Reading the interface of a minibinder for a MerR-type protein

Target, an HTH MerR-type domain-containing protein: MKKTTLSNSYNDFLSQVKVGIREVSDMTGISVRQLRYWEEKKIITSVDPNSAIRKFTLADIKKAILIKELIDDGYSLDGAAAKVEKRLKNINSLMDLIDLKLIEQ

Starting binder, 83 residues: EEDDDLEELEEFSKNFLKLFKKFRKNRRILRELLKAFRKYLEKLLEILFELTGDGKVKKKAKRFVSELKKEVEEILEEVEEED

The predicted pose of the binder on its target:
């Protein structure tokens, strides 16, 4: 019998959407050239890096938007990426903590 | 503090509504995103009902998540009606 945790439900949600780089560019306002640069720097990662066709998930799109917002506020690319990555890790940790609290009670 | 952590999670979750607006021109994708987000919110709400402890924090979280889920359901109805 399969038991779904909060963390699993969240990650399933984040894995939705598989769109190409041009669609990501249209949604985020980040140029295709910049998105390729961010991928090269490993700031975002396509679903299958070995595939000839780059596909990105909701997780990638959300991360890109958050980074762009900080860049628009004056952060460097590397500074924005680090801050966003820390925030996303904190969110994951909160969900893991909540799942653990349910088990321990 | 646990109250601040829960508030962070709630704000982060609500922020996805802004992101969904960027999918308005692709209604099929938007529909699938909203359904998946609803499942996440349903799970969060289920867990909040199962947690014991501080009733005040839990009550606020339940209210917030229930309202967010209702908003998602209303958007879903709009998307499905236009198909």
């Amino acid at each position: 019998m399969k038991k779904t945790t909060l963390s699993n439900s969240y990650n399933d949600f984040l894995s939705q959407v598989k769109v190409g780089i041009r669609e990501v560019s249209d949604m985020t306002g980040i140029s295709v050239r910049q998105l390729r640069y961010w991928e090269e720097k490993k700031i975002i990662t396509s679903v299958d890096p070995n595939s000839a066709i780059r596909k990105f998930t909701l997780a990638d799109i959300k991360k890109a938007i958050l980074i762009k917002e900080l860049i628009d506020d004056g952060y460097s690319l590397d500074g924005a990426a680090a801050k966003v990555e820390k925030r996303l890790k904190n969110i994951n940790s909160l969900m893991d903590l909540i799942d653990l609290k349910l088990i321990e009670q | 503090e646990e109250d601040d952590d829960l508030e962070e999670l709630e704000e982060f979750s609500k922020n996805f509504l802004k992101l969904f607006k960027k999918f308005r021109k692709n209604r099929r994708i938007l529909r699938e995103l909203l359904k998946a987000f609803r499942k996440y919110l349903e799970k969060l709400l289920e867990i909040l009902f199962e947690l014991t402890g501080d009733g005040k924090v839990k009550k606020k979280a339940k209210r917030f998540v229930s309202e967010l889920k209702k908003e998602v359901e209303e958007i879903l109805e709009e998307v499905e009606e236009e198909d």

The site was a largely helical, hydrophobic surface of the target, including L6, Y10, F13, L58, I91, L94 and M95, with charged residues such as K62, R87 and K101 alongside. The binder met it with its first two helices and the loop after them. All structures and outcomes here were computed, and none was measured in an experiment. Each design was made from the current lead, the best so far, and compared with it.

The first design carried K39->L in the binder's second helix, where the lysine only grazed target S9. The change was predicted to be severely damaging. Leucine also just brushed S9, and although binder E8 lost its contact with target L94, the contacts did not explain so large an effect.

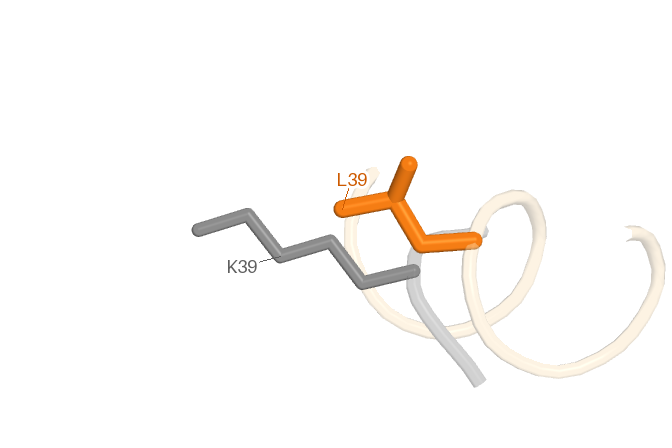
K39->L, with no target residue near enough to draw; close-ups show the old side chain in gray, the new in orange and target residues in blue. The close-ups each come from a single predicted structure, whose polar contacts are dashed; the text counts only contacts that most of the models share.

Farther along that helix, E50->N replaced a glutamate with a backbone hydrogen bond to target Q105. This was predicted to impair binding. The bond survived, so the cost may have come from losing the negative charge.

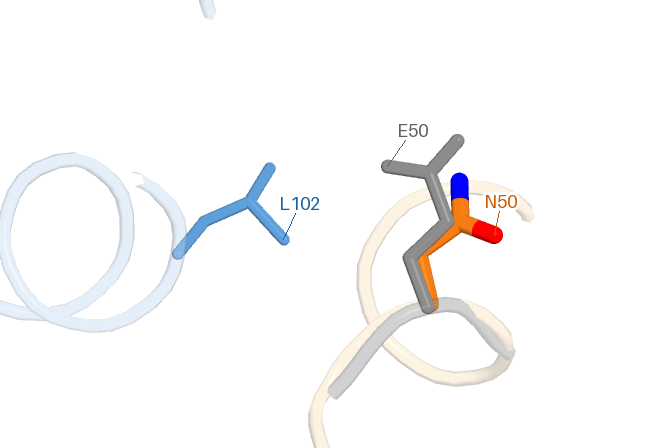
E50->N beside target L102.

Y40->R changed a second-helix tyrosine that lay against target L6, Y10 and M95. Predicted binding diminished sharply. The complex could no longer be modelled with confidence, plausibly because a charged, flexible side chain was a poor substitute for a ring in this hydrophobic patch.

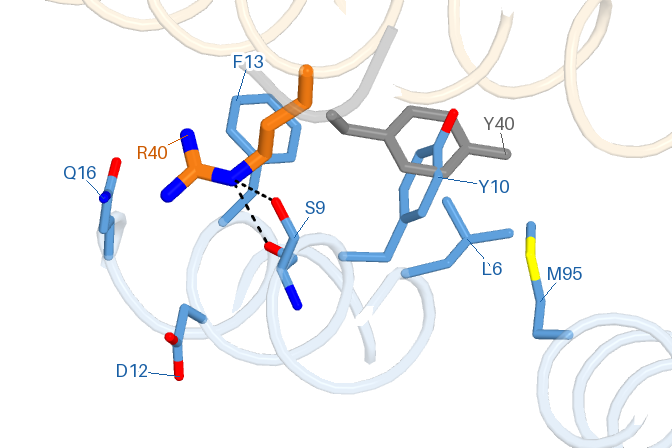
Y40->R among target L6, Y10, F13 and M95.

E50->P returned to the glutamate bonded to target Q105. It was predicted to impair binding greatly. Proline made no stable contact, and distant packing shifted, with binder Y40 leaving target L6. Besides removing the charge, proline lacks a backbone NH and may have distorted the end of the helix.

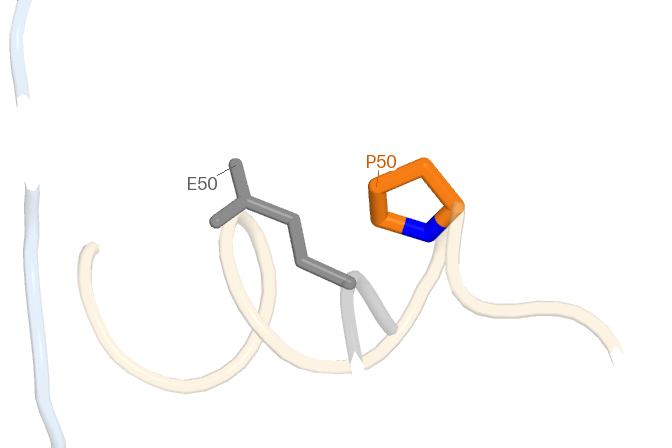
E50->P, with the old binder overlaid on the new pose and no target residue near enough to draw.

E50->Y put an aromatic ring in place of the same glutamate. The change was predicted to be damaging. Tyrosine kept the backbone bond to target Q105 and added packing against L102, but the extra contact apparently could not make up for the missing charge.

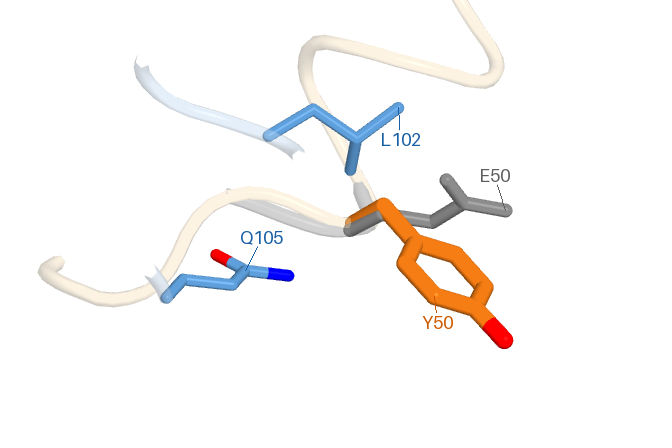
E50->Y with target L102 and Q105.

At the binder's N-terminus, E1->S replaced a residue with no lasting target contact. This was predicted to be advantageous, and the design became the current lead. Serine made no lasting contact either, leaving the gain unexplained by the interface.

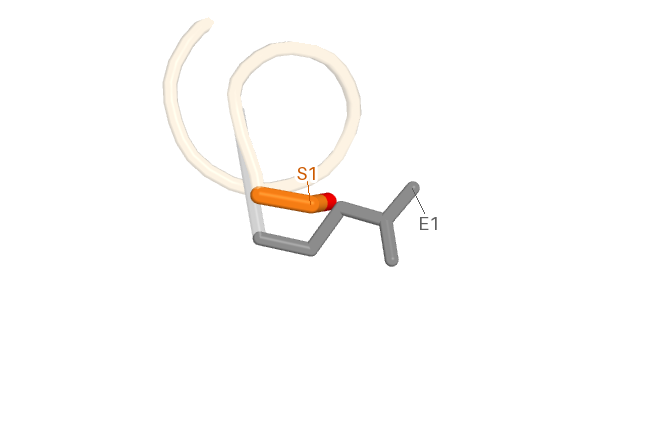
E1->S, with no target residue near enough to draw.

Y40->F removed the hydroxyl from the ring resting on target L6, Y10 and M95. It was predicted to be tolerated, with no clear gain, and was not carried forward. Phenylalanine kept those neighbors and added S9, while binder L9 lost target M95 and binder N15 lost its hydrogen bond to target K62. The ring seemed to matter more than the hydroxyl.

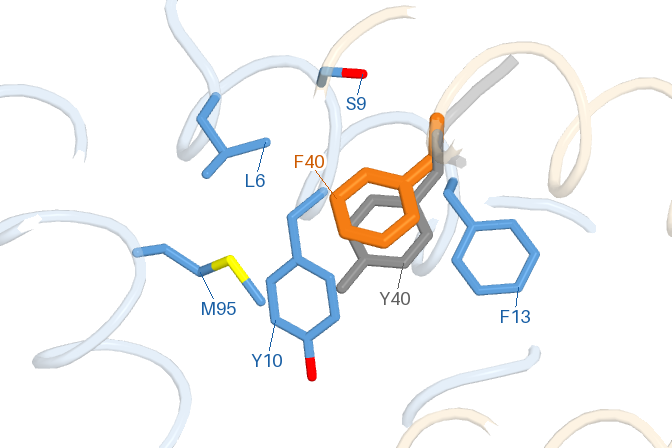
Y40->F among target L6, S9, Y10, F13 and M95.

In the first helix, F12->V shrank a side chain that touched target Y10, K62, R87, L88 and I91. The change was predicted to boost binding and joined E1->S in the current lead. Valine touched only I91, and the pose shifted. Binder D5 gained packing on target I98 and a salt bridge to K101, a bridge that binder E2 lost, while binder L9 reached target L6. The bulky ring may have kept the helix from settling into a better position.

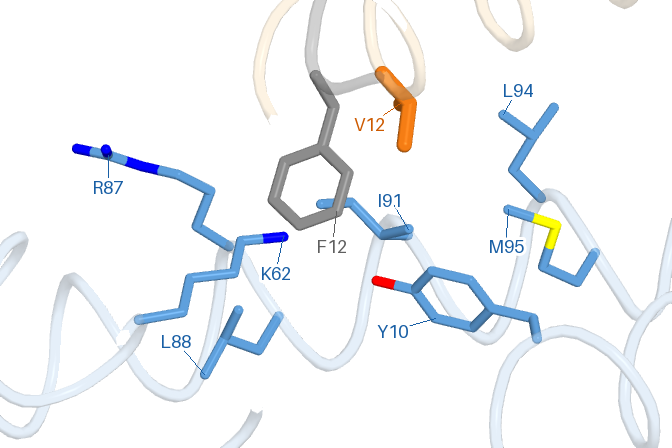
F12->V with target Y10, K62, R87, L88 and I91.

E2->V changed a first-helix glutamate that by then hydrogen-bonded to target Q105. Predicted binding was essentially unchanged, and the current lead stayed. Valine rested against target K101 instead, suggesting that this peripheral position could use either polar or nonpolar contact.

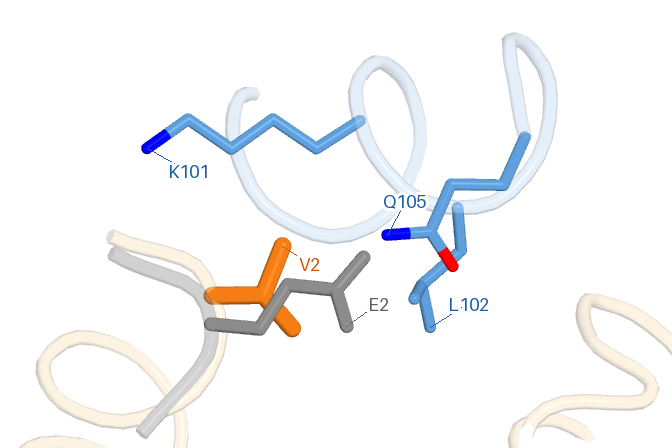
E2->V near target K101, L102 and Q105.

Y40->F was then tried in the shifted pose, where the tyrosine touched target S9, Y10 and F13. This time it was predicted to improve binding, and it entered the current lead. Phenylalanine held those contacts and also reached L6 and M95, while binder K43 gained a hydrogen bond to the backbone of target T4. Earlier, tyrosine had already touched L6 and M95, which may be why the same change helped only after F12->V.

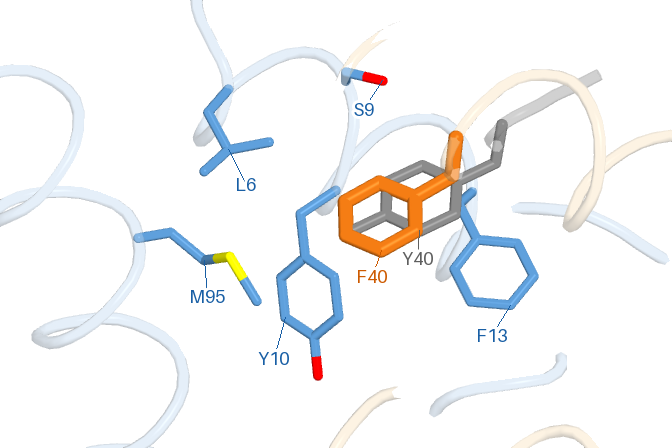
Y40->F in the V12 binder, with target L6, S9, Y10, F13 and M95.

F16->E replaced a first-helix ring nestled among target Y10, F13, L14 and K62. The prediction was that this would be highly damaging. Glutamate formed a hydrogen bond to Y10 and a salt bridge to K62, but lost L14, and binder A36 and F40 both lost target F13. The new polar bonds probably could not repay the cost of placing a charge in an aromatic cluster.

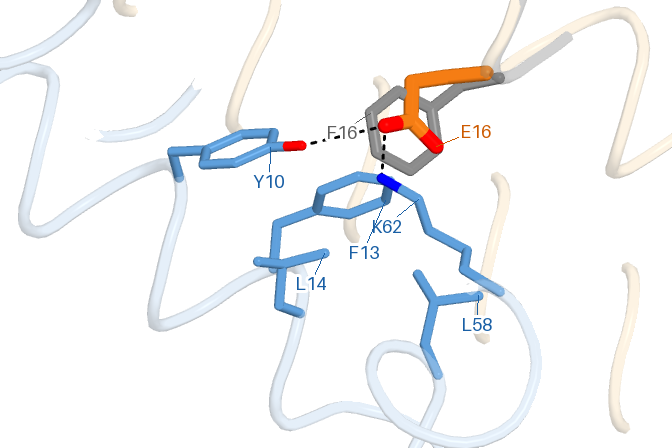
F16->E among target Y10, F13, L14 and K62.

E50->D shortened the glutamate, which now had a salt bridge to target K3 as well as its backbone bond to Q105. It was predicted to be tolerated, though it was not kept. Aspartate retained the backbone bond but not the bridge. Since asparagine, proline and tyrosine had all fared worse than glutamate, albeit in an earlier lead, negative charge may have mattered more than that particular pairing.

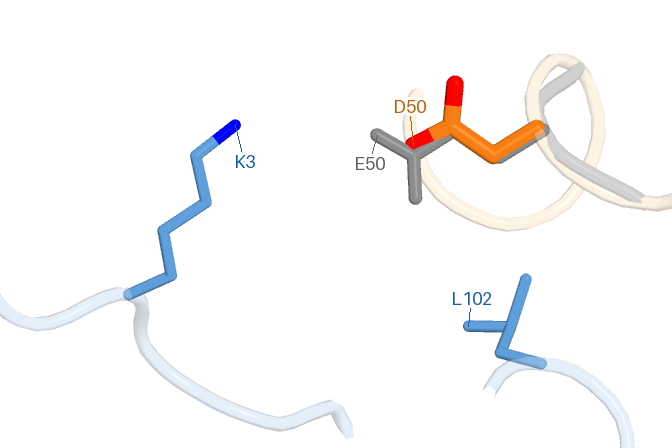
E50->D near target K3 and L102.

L9->K put a charge on the first helix where leucine lay against target L94 and M95. This was predicted to diminish binding substantially. Lysine kept L94 but lost M95, and binder E2 and D5 lost their contacts with target K101. A hydrophobic side chain here probably anchored this end of the helix.

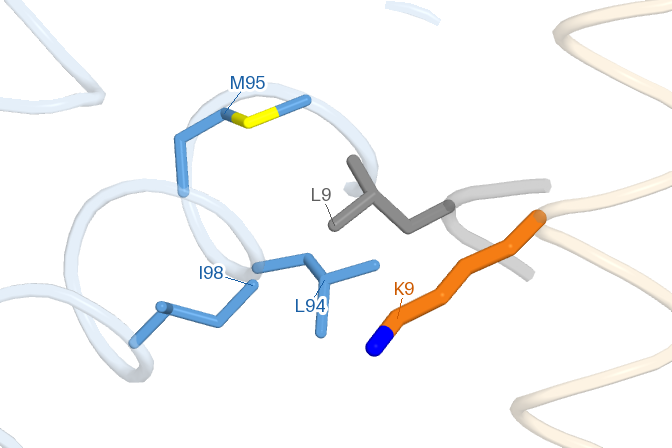
L9->K with target L94, M95 and I98.

In the second helix, F37->I changed a ring in contact with target F13. It was predicted to impair binding severely. Isoleucine still touched F13, but contacts on the other helix changed, including loss of the salt bridge from binder D5 to target K101. The ring's size and shape may have supported both F13 and the binder's own core.

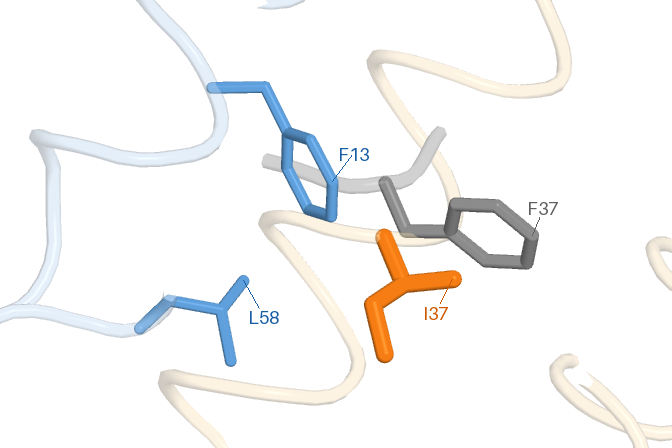
F37->I with target F13 and L58.

K43->Q replaced a second-helix lysine that touched target S9 and hydrogen-bonded to the backbone of T4. The change was predicted to be damaging. Glutamine bonded to S9 instead of T4, while binder F40 lost target M95 and binder E50 lost target K3. Lysine's longer reach may have helped hold the target's N-terminal segment in place.

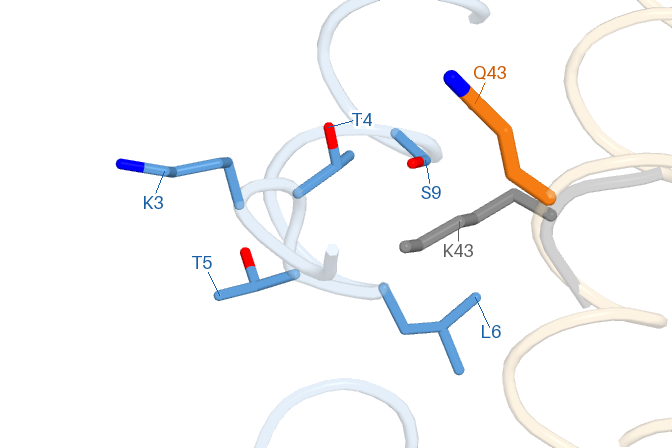
K43->Q beside target K3, T4, T5, L6 and S9.

L9->S gave the binder a small polar residue in place of the leucine on target L94 and M95. Predicted binding fell steeply. Serine scarcely reached L94, and binder E2 and D5 again lost target K101. Together with the lysine result, this suggested a need for both bulk and hydrophobicity.

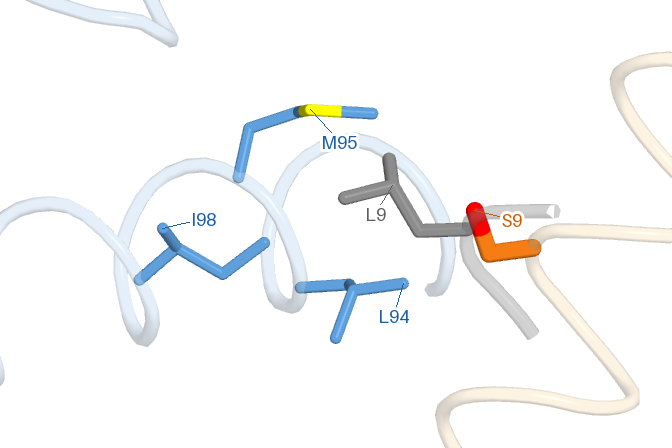
L9->S with target L94, M95 and I98.

D5->E lengthened a first-helix aspartate that touched target L94 and formed a salt bridge with K101. The change was predicted to be tolerated and was not adopted. Glutamate kept both interactions and added target L97, so either acid seemed adequate.

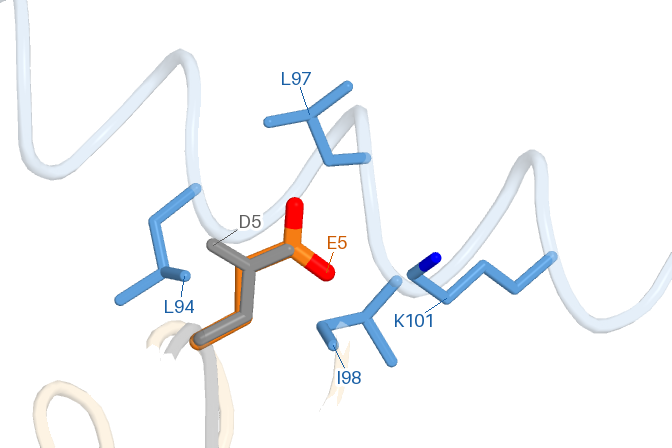
D5->E with target L94, L97, I98 and K101.

The best design overall carried E1->S/F12->V/Y40->F. It was predicted to improve binding greatly over the starting binder, and its interface was modelled with confidence.

Final binder: SEDDDLEELEEVSKNFLKLFKKFRKNRRILRELLKAFRKFLEKLLEILFELTGDGKVKKKAKRFVSELKKEVEEILEEVEEED

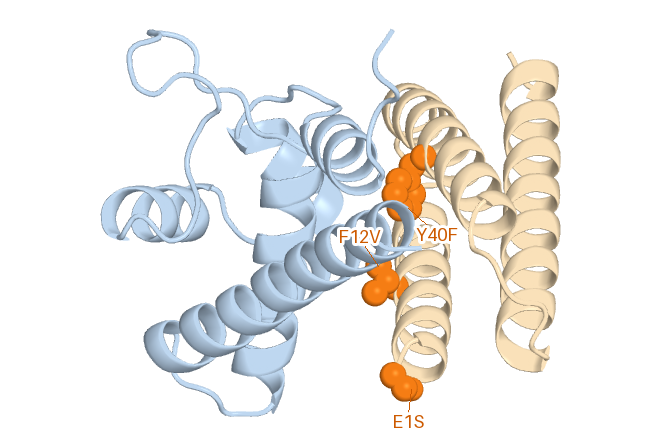
The final complex, with the target in pale blue, the binder in pale orange and the side chains that differ from the start as orange spheres.

For this target, the predictions favored a hydrophobic center. Aromatic rings at binder positions 16, 37 and 40 surrounded target F13, with F16 and F40 also meeting Y10. Leucine at binder position 9 covered target L94 and M95. At position 12, a smaller valine against target I91 did better than phenylalanine, and with it in place, phenylalanine beat tyrosine at 40. Binder F20, F23 and L33 extended the hydrophobic surface but were never varied.

Around the edge, the predictions favored lysine at binder position 43, reaching the backbone of target T4, and an acid at 50, near target K3 and Q105. Either acid served at 5, opposite target K101, and position 2 accepted glutamate or valine. Serine at 1 and lysine at 39 were preferred for reasons the contacts did not reveal. The changes to avoid were charges at 9, 16 or 40, smaller replacements at 9 or 37, and uncharged residues at 50, especially proline. New hydrogen bonds or salt bridges did not rescue a design that gave up central hydrophobic packing.